A phenylalanine ring on a helix is the landmark of this binding site, with oily residues around it and a strand rich in methionine, isoleucine and basic side chains beside it. The target is a fibrinogen C-terminal domain-containing protein from the mussel Mytilus, and the binder is an 82-residue minibinder. Structures and effects alike were computed, not measured: each effect came from comparing a structure prediction model's scores for the interfaces.

Target sequence: MPREPAYYCVPLPIKLSESSTRNNFIHLLTSTGNYKLYIHLEDFKGNSAYAEYFEFSLGNSATHYRLEVDGYCGTAGNSMKYHNGMMFSTKDKDNDINQNSCAQIYKGAWWFKRCHSSNLNGKYLGGQHSNYAKGIIWNTWTGGFYSLKSTRMMIKRH
Starting binder: QSKKEKVLDDEFVLGPSPEDYKKYGSDAIIFITKNGVAVTEDKDGTLKVRDKNGEVVGTASSDKELLDKFLDYLLKEKEKNQ

Predicted complex (target, then binder):
Amino acid sequence: MPREPAYYCVPLPIKLSESSTRNNFIHLLTSTGNYKLYIHLEDFKGNSAYAEYFEFSLGNSATHYRLEVDGYCGTAGNSMKYHNGMMFSTKDKDNDINQNSCAQIYKGAWWFKRCHSSNLNGKYLGGQHSNYAKGIIWNTWTGGFYSLKSTRMMIKRH
Amino acid sequence: QSKKEKVLDDEFVLGPSPEDYKKYGSDAIIFITKNGVAVTEDKDGTLKVRDKNGEVVGTASSDKELLDKFLDYLLKEKEKNQ
Repeated sequence: MPREPAYYCVPLPIKLSESSTRNNFIHLLTSTGNYKLYIHLEDFKGNSAYAEYFEFSLGNSATHYRLEVDGYCGTAGNSMKYHNGMMFSTKDKDNDINQNSCAQIYKGAWWFKRCHSSNLNGKYLGGQHSNYAKGIIWNTWTGGFYSLKSTRMMIKRH
Repeated sequence: QSKKEKVLDDEFVLGPSPEDYKKYGSDAIIFITKNGVAVTEDKDGTLKVRDKNGEVVGTASSDKELLDKFLDYLLKEKEKNQ
């Protein structure tokens, strides 16, 4: 069978060890050349959208895997621009610039700021809901009251 | 798609599916490619490169060693399938 787009987070928060190894591996990989980030999004009505960033890398552990994205192209809008330059936060490690931990409030692990315009590790709330920004969101496409059906993040050397 | 993209057909999925977790038991999935080659970490902290069938084809004790072995395996598979 063809590979299906991944459900992008396990329901459990990414453990610190898992996120550190994954982010360090991504850092090492994106240090070998120029990588682009491609994000595919689907809603519950059959619509899809995408965002592509022709420059993508993560900093090393000393930077707390700081996000670098640039060169946006796509139909979903540039929700990741808000997060550019932010450190990676988990429920166990608060590296955001908010007074309280965004990762604890909004679930998951992400490059939170104060707090987010995107969160593909958010709670799977199944479409329209009343819990602002707590779902799997891409604010510039479907807003903060809509939790997406599926998402896929991929990186590719170019 | 250009030849360059086909030669660099190393897309990395950053959010593995529940089916991916079933394939690797209790090992943590660190990375998985579009073609199913995976990097996993066991409970002892041993890092593994796994082929598309889930079979271990390399192990590593550091993230840098893991990356080297992962890329080497991907290149060998690309050359074998070209």

The landmark is the target's Phe25. In the starting model, the binder's Phe31, Val39, Leu66, Leu67 and Phe70 all packed against it. The binder's loop residues Phe12 and Leu14 lay along the target strand that runs through Met153 and Ile155, pairing with it backbone to backbone. Each round below edited the best design so far, and an edit was carried forward only if the prediction improved.

### Round 1: Ile30Asp and Glu41Leu

Together these strand edits were predicted to diminish binding strongly, so the starting design stayed in place. Ile30 had packed on the target's Thr21 and Arg22, while Glu41 only brushed Ser17 and Thr21. The edited binder had no reliably placed pose, so its contacts cannot be compared. Swapping an oily side chain for a charged one at position 30 may have contributed, but the pair was not separated.

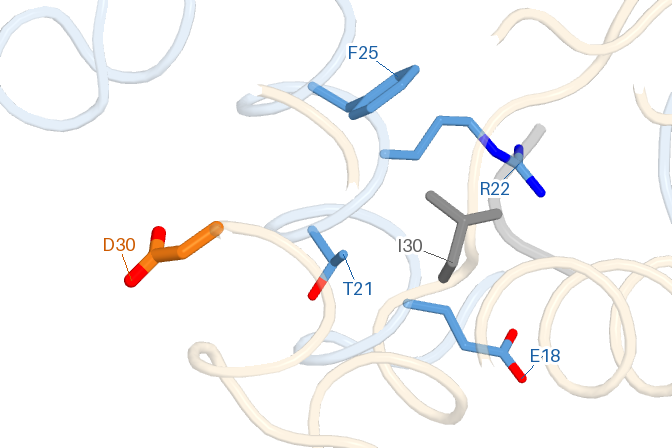
Ile30Asp, with the old side chain in gray, the new one in orange and the target's Glu18, Thr21, Arg22 and Phe25 in blue; the variant is laid onto the earlier design's pose. The close-ups each come from a single predicted structure, whose polar contacts are dashed; the description keeps to bonds found in a majority of the models.

### Round 2: Pro16Tyr

This single loop edit was predicted to boost binding, and it was carried forward. Pro16 had only grazed the target's Tyr7; Tyr16 lightly touched Cys9, Val10 and Leu12 instead. Elsewhere, the binder's Asp63 lost its packing on Asn24. A larger aromatic side chain probably reaches more of this mostly nonpolar stretch, though the new contacts were slight.

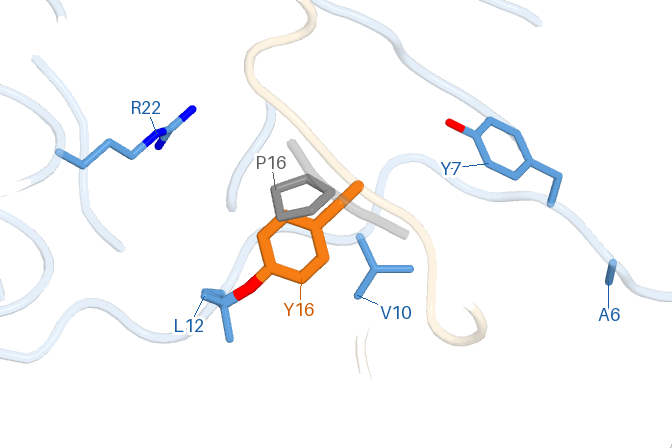
Pro16Tyr beside the target's Ala6, Tyr7, Val10, Leu12 and Arg22.

### Round 3: Glu5Arg and Leu66Asn

Binding was predicted to diminish strongly with this helix pair, and the best design so far was kept. Glu5 had brushed the target's Arg157 and Leu66 had packed on Phe25; neither replacement held a steady contact. The whole pose shifted, and new contacts, including a salt bridge from the binder's Asp20 to Arg152, did not make up for it. Polar asparagine is likely a poor substitute for leucine against an aromatic ring, but the arginine may share the blame.

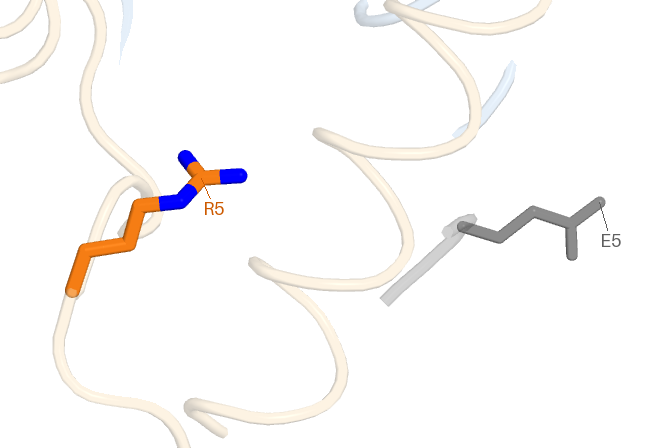
Glu5Arg, with the old binder laid onto the new pose; no target residue is close enough to be drawn.

### Round 4: Val13Ile and Ser17Ala

The pair was predicted to diminish binding and was dropped. In the loop, Ile13 kept its packing on the target's Met154 but lost Arg152. Ala17 gave up a light touch on Tyr8. The binder's Leu8, Phe12 and Phe31 also lost contacts, with Arg157, Tyr35 and Ile155 respectively. The contacts do not show which edit mattered more.

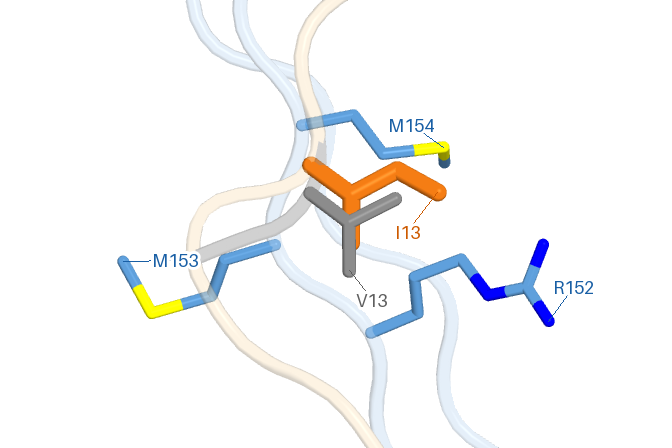
Val13Ile near the target's Arg152, Met153 and Met154.

### Round 5: Tyr21Trp and Ile29Val

This combination, too, was predicted to diminish binding, leaving the best design so far unchanged. Helix residue Tyr21 had grazed the target's Pro13, and Trp21 did not. Strand residue 29 had no steady contact before or after. So small a change at the interface does not explain the result.

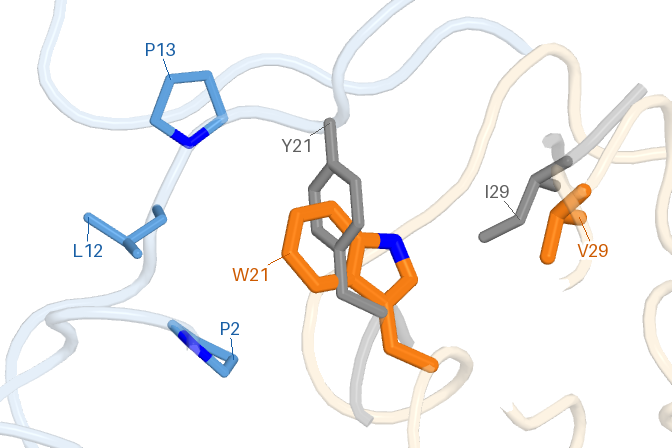
Tyr21Trp and Ile29Val, with the target's Pro2, Leu12 and Pro13.

### Round 6: Gln1Met and Leu14Met

Here the prediction was for diminished binding, and neither edit was kept. Residue 1 touched nothing in either version. Leu14, by contrast, had packed on the target's Ile26, Met153 and Ile155, paired with Met153 and hydrogen-bonded to Arg22 through its backbone. Met14 held none of this, and the pose shifted. Methionine is oily too, but its longer, more flexible chain may fit this spot less well.

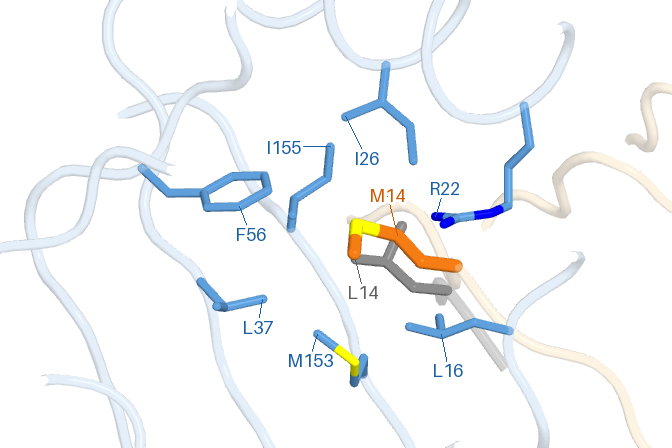
Leu14Met among the target's Leu16, Arg22, Ile26, Leu37, Phe56, Met153 and Ile155.

### Round 7: Gly15Asn

This loop edit was predicted to leave binding about level, and it was not adopted. Gly15 had only brushed the target's Arg22 and Met153. Asn15 packed on Arg152 and Met153, and its side chain hydrogen-bonded to Thr151 and to the backbone of Thr151 and Met153. Richer contacts brought no predicted gain, and the contacts do not say why.

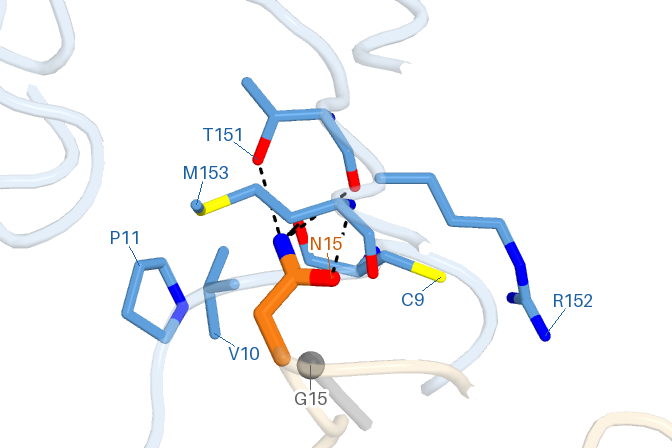
Gly15Asn with the target's Cys9, Val10, Pro11, Thr151, Arg152 and Met153.

### Round 8: Val13Ile and Phe31Met

The pair was predicted to boost binding strongly and became the best design so far. Met31, in the strand, still packed on the target's Phe25 and Leu29 but gave up Ile26 and Ile155. Ile13 touched Arg152, Met153 and Met154 only lightly. The contacts, if anything, thinned, so they do not account for the gain. A flexible methionine may settle more easily against Phe25 than a rigid ring, but the edits were not tested apart.

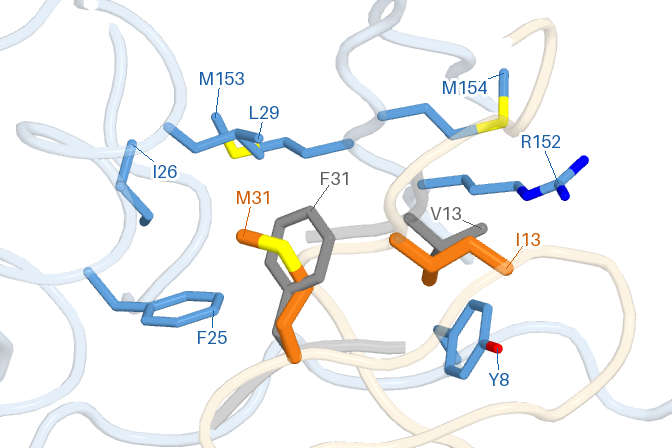
Phe31Met and Val13Ile, with the target's Tyr8, Phe25, Ile26, Leu29, Arg152, Met153 and Met154.

### Round 9: Phe12Tyr and Ile13Val

These loop edits were predicted to diminish binding and went no further. Tyr12 kept every contact of Phe12: packing on the target's Leu29, Tyr35 and Ile155, and backbone pairing with Ile155. Val13 packed on Met154, while the binder's Glu11 lost that same residue. The added hydroxyl of tyrosine may sit poorly among oily neighbors, though the return to valine could equally matter.

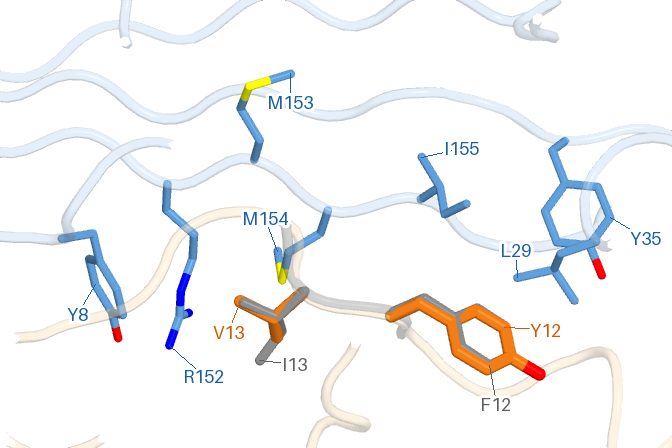
Phe12Tyr and Ile13Val near the target's Tyr8, Leu29, Tyr35, Arg152, Met153, Met154 and Ile155.

### Round 10: Phe12Glu and Leu14Ile

Binding was predicted to diminish strongly, and the best design so far stood. Glu12 traded Phe12's contacts with the target's Leu29, Tyr35 and Ile155 for packing on Lys156. Ile14 kept none of Leu14's contacts and packed on Met154 instead. The pose shifted as well. A charged side chain suits an oily pocket badly, which probably contributed, though both edits disturbed the loop.

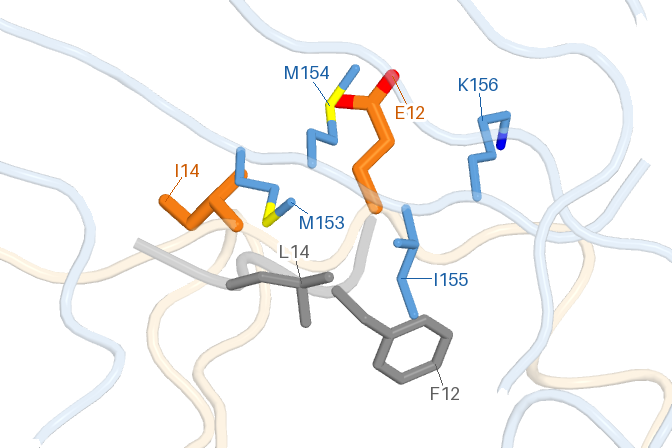
Leu14Ile and Phe12Glu, with the old binder laid onto the new pose and the target's Met153, Met154, Ile155 and Lys156.

### Round 11: Asp10Asn and Phe70Thr

The two edits were predicted to diminish binding, and both were set aside. Asn10, in the loop, brushed the target's Ile155 and Lys156 just as Asp10 had. Thr70, on the last helix, still packed on Phe25. Threonine offers that ring a smaller, non-aromatic partner, a possible reason that the contacts alone cannot confirm.

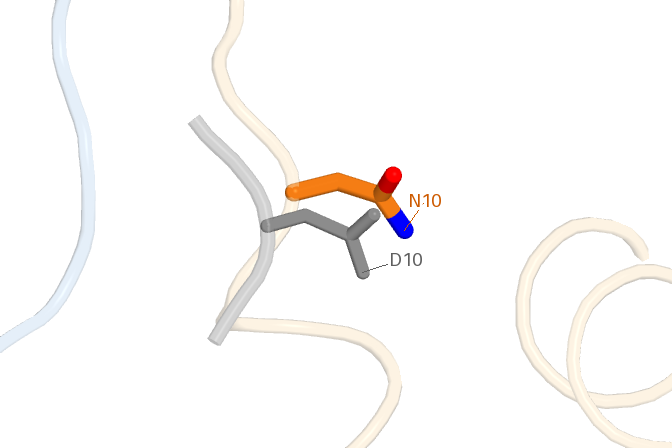
Asp10Asn, where no target residue is close enough to be drawn.

### Round 12: Leu14Trp and Ser17Leu

This pair was predicted to diminish binding strongly, so it was not kept. Trp14 packed on the target's Ile26, Leu37, Phe56, Trp111 and Met153, and kept its backbone pairing with Met153. It lost Ile155 and the backbone hydrogen bond to Arg22. Leu17 merely grazed Arg152. Tryptophan may simply be too bulky here: touching more residues is not the same as fitting well.

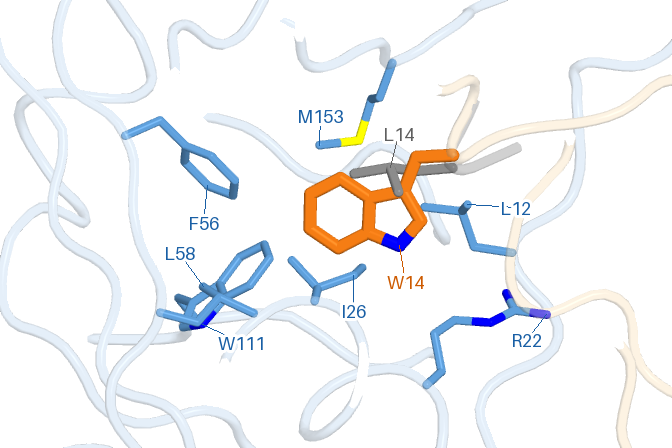
Leu14Trp with the target's Leu12, Arg22, Ile26, Phe56, Leu58, Trp111 and Met153.

### Round 13: Asp10Thr and Gly15Asn

Together the loop edits were predicted to boost binding, and they were carried forward. Thr10 made the same light contacts as Asp10. Asn15 packed on the target's Ile14, Leu16, Arg152 and Met153; its side chain hydrogen-bonded to Thr151 and the backbone of Met153, and its own backbone to Arg152. Asparagine's polar side chain suits such bonding. Yet alone, in an earlier background, it had made no difference, so it cannot take sole credit.

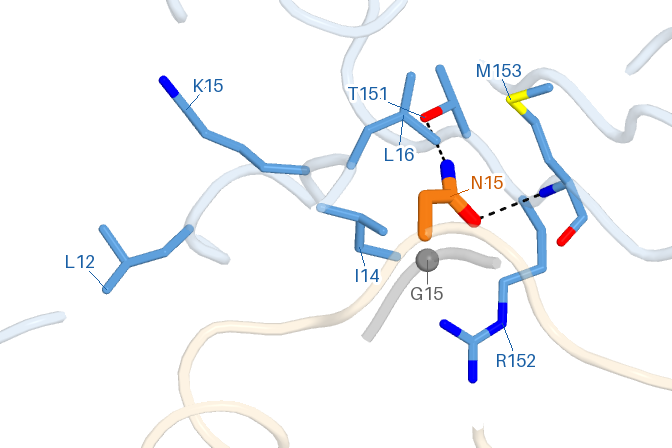
Gly15Asn with the target's Leu12, Ile14, Lys15, Leu16, Thr151, Arg152 and Met153.

### Round 14: Leu14Lys

Tested alone, this edit was predicted to diminish binding strongly, and it was rejected. Lys14 kept its packing on, and backbone pairing with, the target's Met153. It lost Ile26, Phe56, Ile155 and the backbone hydrogen bond to Arg22, and the pose shifted. The likely reason is a positive charge placed where the target offers mainly oily surface.

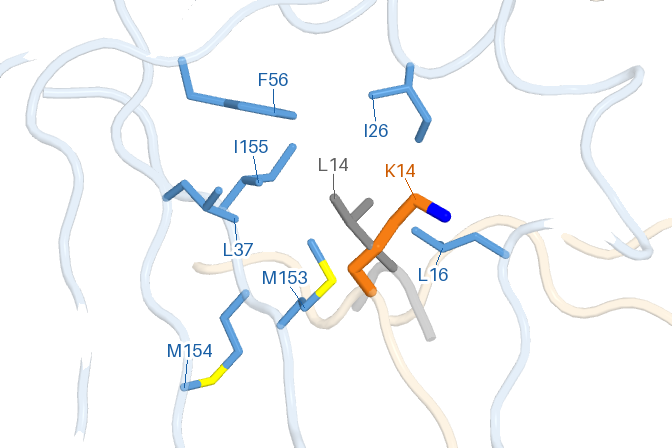
Leu14Lys among the target's Leu16, Ile26, Leu37, Phe56, Met153, Met154 and Ile155.

### Round 15: Met31Leu and Lys64Phe

The prediction was that this pair would diminish binding, so Met31 and Lys64 stayed. Leu31 still packed on the target's Phe25 but no longer on Leu29. On the helix, Phe64 packed on Leu28, which Lys64 had only grazed. Leucine's shorter side chain may reach less far, but Phe64 could also have done harm.

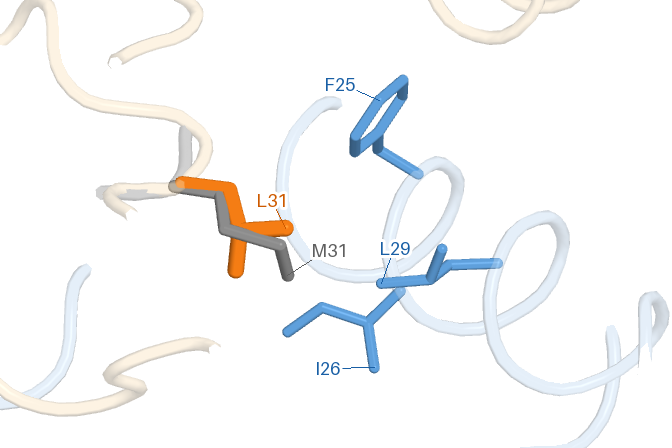
Met31Leu with the target's Phe25, Ile26 and Leu29.

### Round 16: Asn15Ile and Asp63Ser

Both edits were dropped, as the pair was predicted to diminish binding. Ile15 packed on the target's Leu120, Arg152 and Met153 and paired with Met153 through its backbone, but lost the bonds to Thr151 and Arg152. Ser63 exchanged Asp63's hydrogen bond to Asn24 for one to the backbone of Thr21. An isoleucine side chain cannot hydrogen-bond, which may have cost something at position 15.

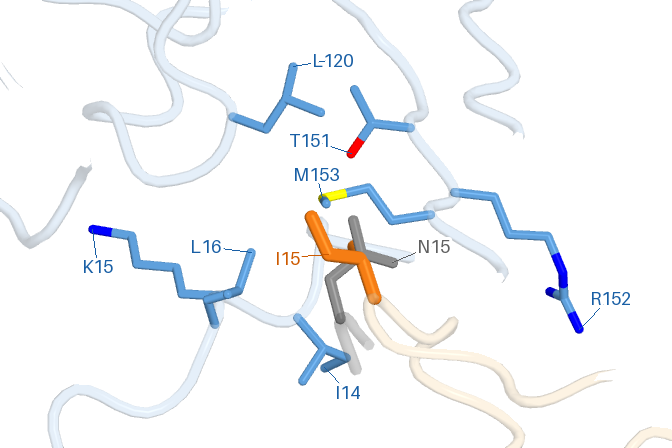
Asn15Ile with the target's Ile14, Lys15, Leu16, Leu120, Thr151, Arg152 and Met153.

### Round 17: Ile29Tyr and Leu66Val

Binding was predicted to diminish strongly, and the best design so far was retained. Tyr29 lost Ile29's light touches on the target's Ser17 and Arg22. Val66 still packed on Phe25, while the binder's Met31 lost Leu29. These changes look too small to explain so large an effect.

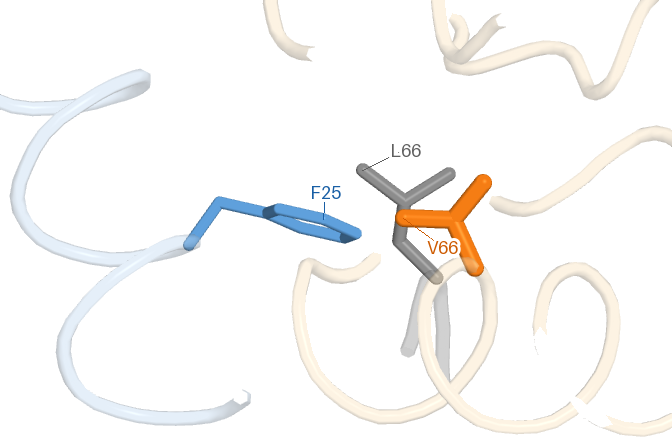
Leu66Val facing the target's Phe25.

### The final design

The overall best was the design from round 13, carrying Asp10Thr, Val13Ile, Gly15Asn, Pro16Tyr and Phe31Met. Its binding was predicted to be far stronger than the starting design's, with a confidently modelled interface.

Final binder: QSKKEKVLDTEFILNYSPEDYKKYGSDAIIMITKNGVAVTEDKDGTLKVRDKNGEVVGTASSDKELLDKFLDYLLKEKEKNQ

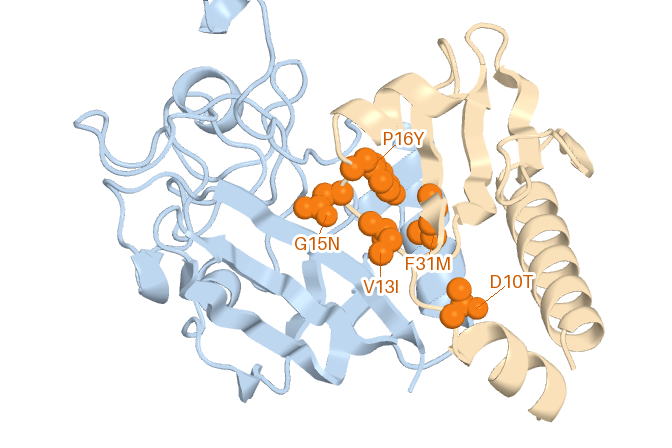
The whole final complex, with the target in pale blue, the binder in pale orange and the side chains that differ from the start as orange spheres.

### What this target wants from a binder

The predictions favor an oily cluster around the target's Phe25. The binder's Val39, Leu66, Leu67 and Phe70 supply it, with Met31 reaching on to Leu29. Edits at 66 and 70 all came in losing pairs, so keeping leucine and phenylalanine there is sensible but not proven necessary.

Position 14 gives the firmest lesson. Leucine was favored over methionine, isoleucine, tryptophan and lysine, and lysine failed on its own. Avoid charge here, and do not assume that another oily side chain will do. Position 12 favors phenylalanine, whose neighbors are largely oily; tyrosine and glutamate both lost, each alongside another edit.

At position 15, asparagine can hydrogen-bond along the target's Thr151 to Met153 strand, but its predicted benefit appeared only in company. Tyrosine at 16 was favored on its own. Isoleucine at 13 helped in one pair and not in another, so its value depends on context. Above all, counting contacts is not enough: some edits gained contacts and still lost predicted binding.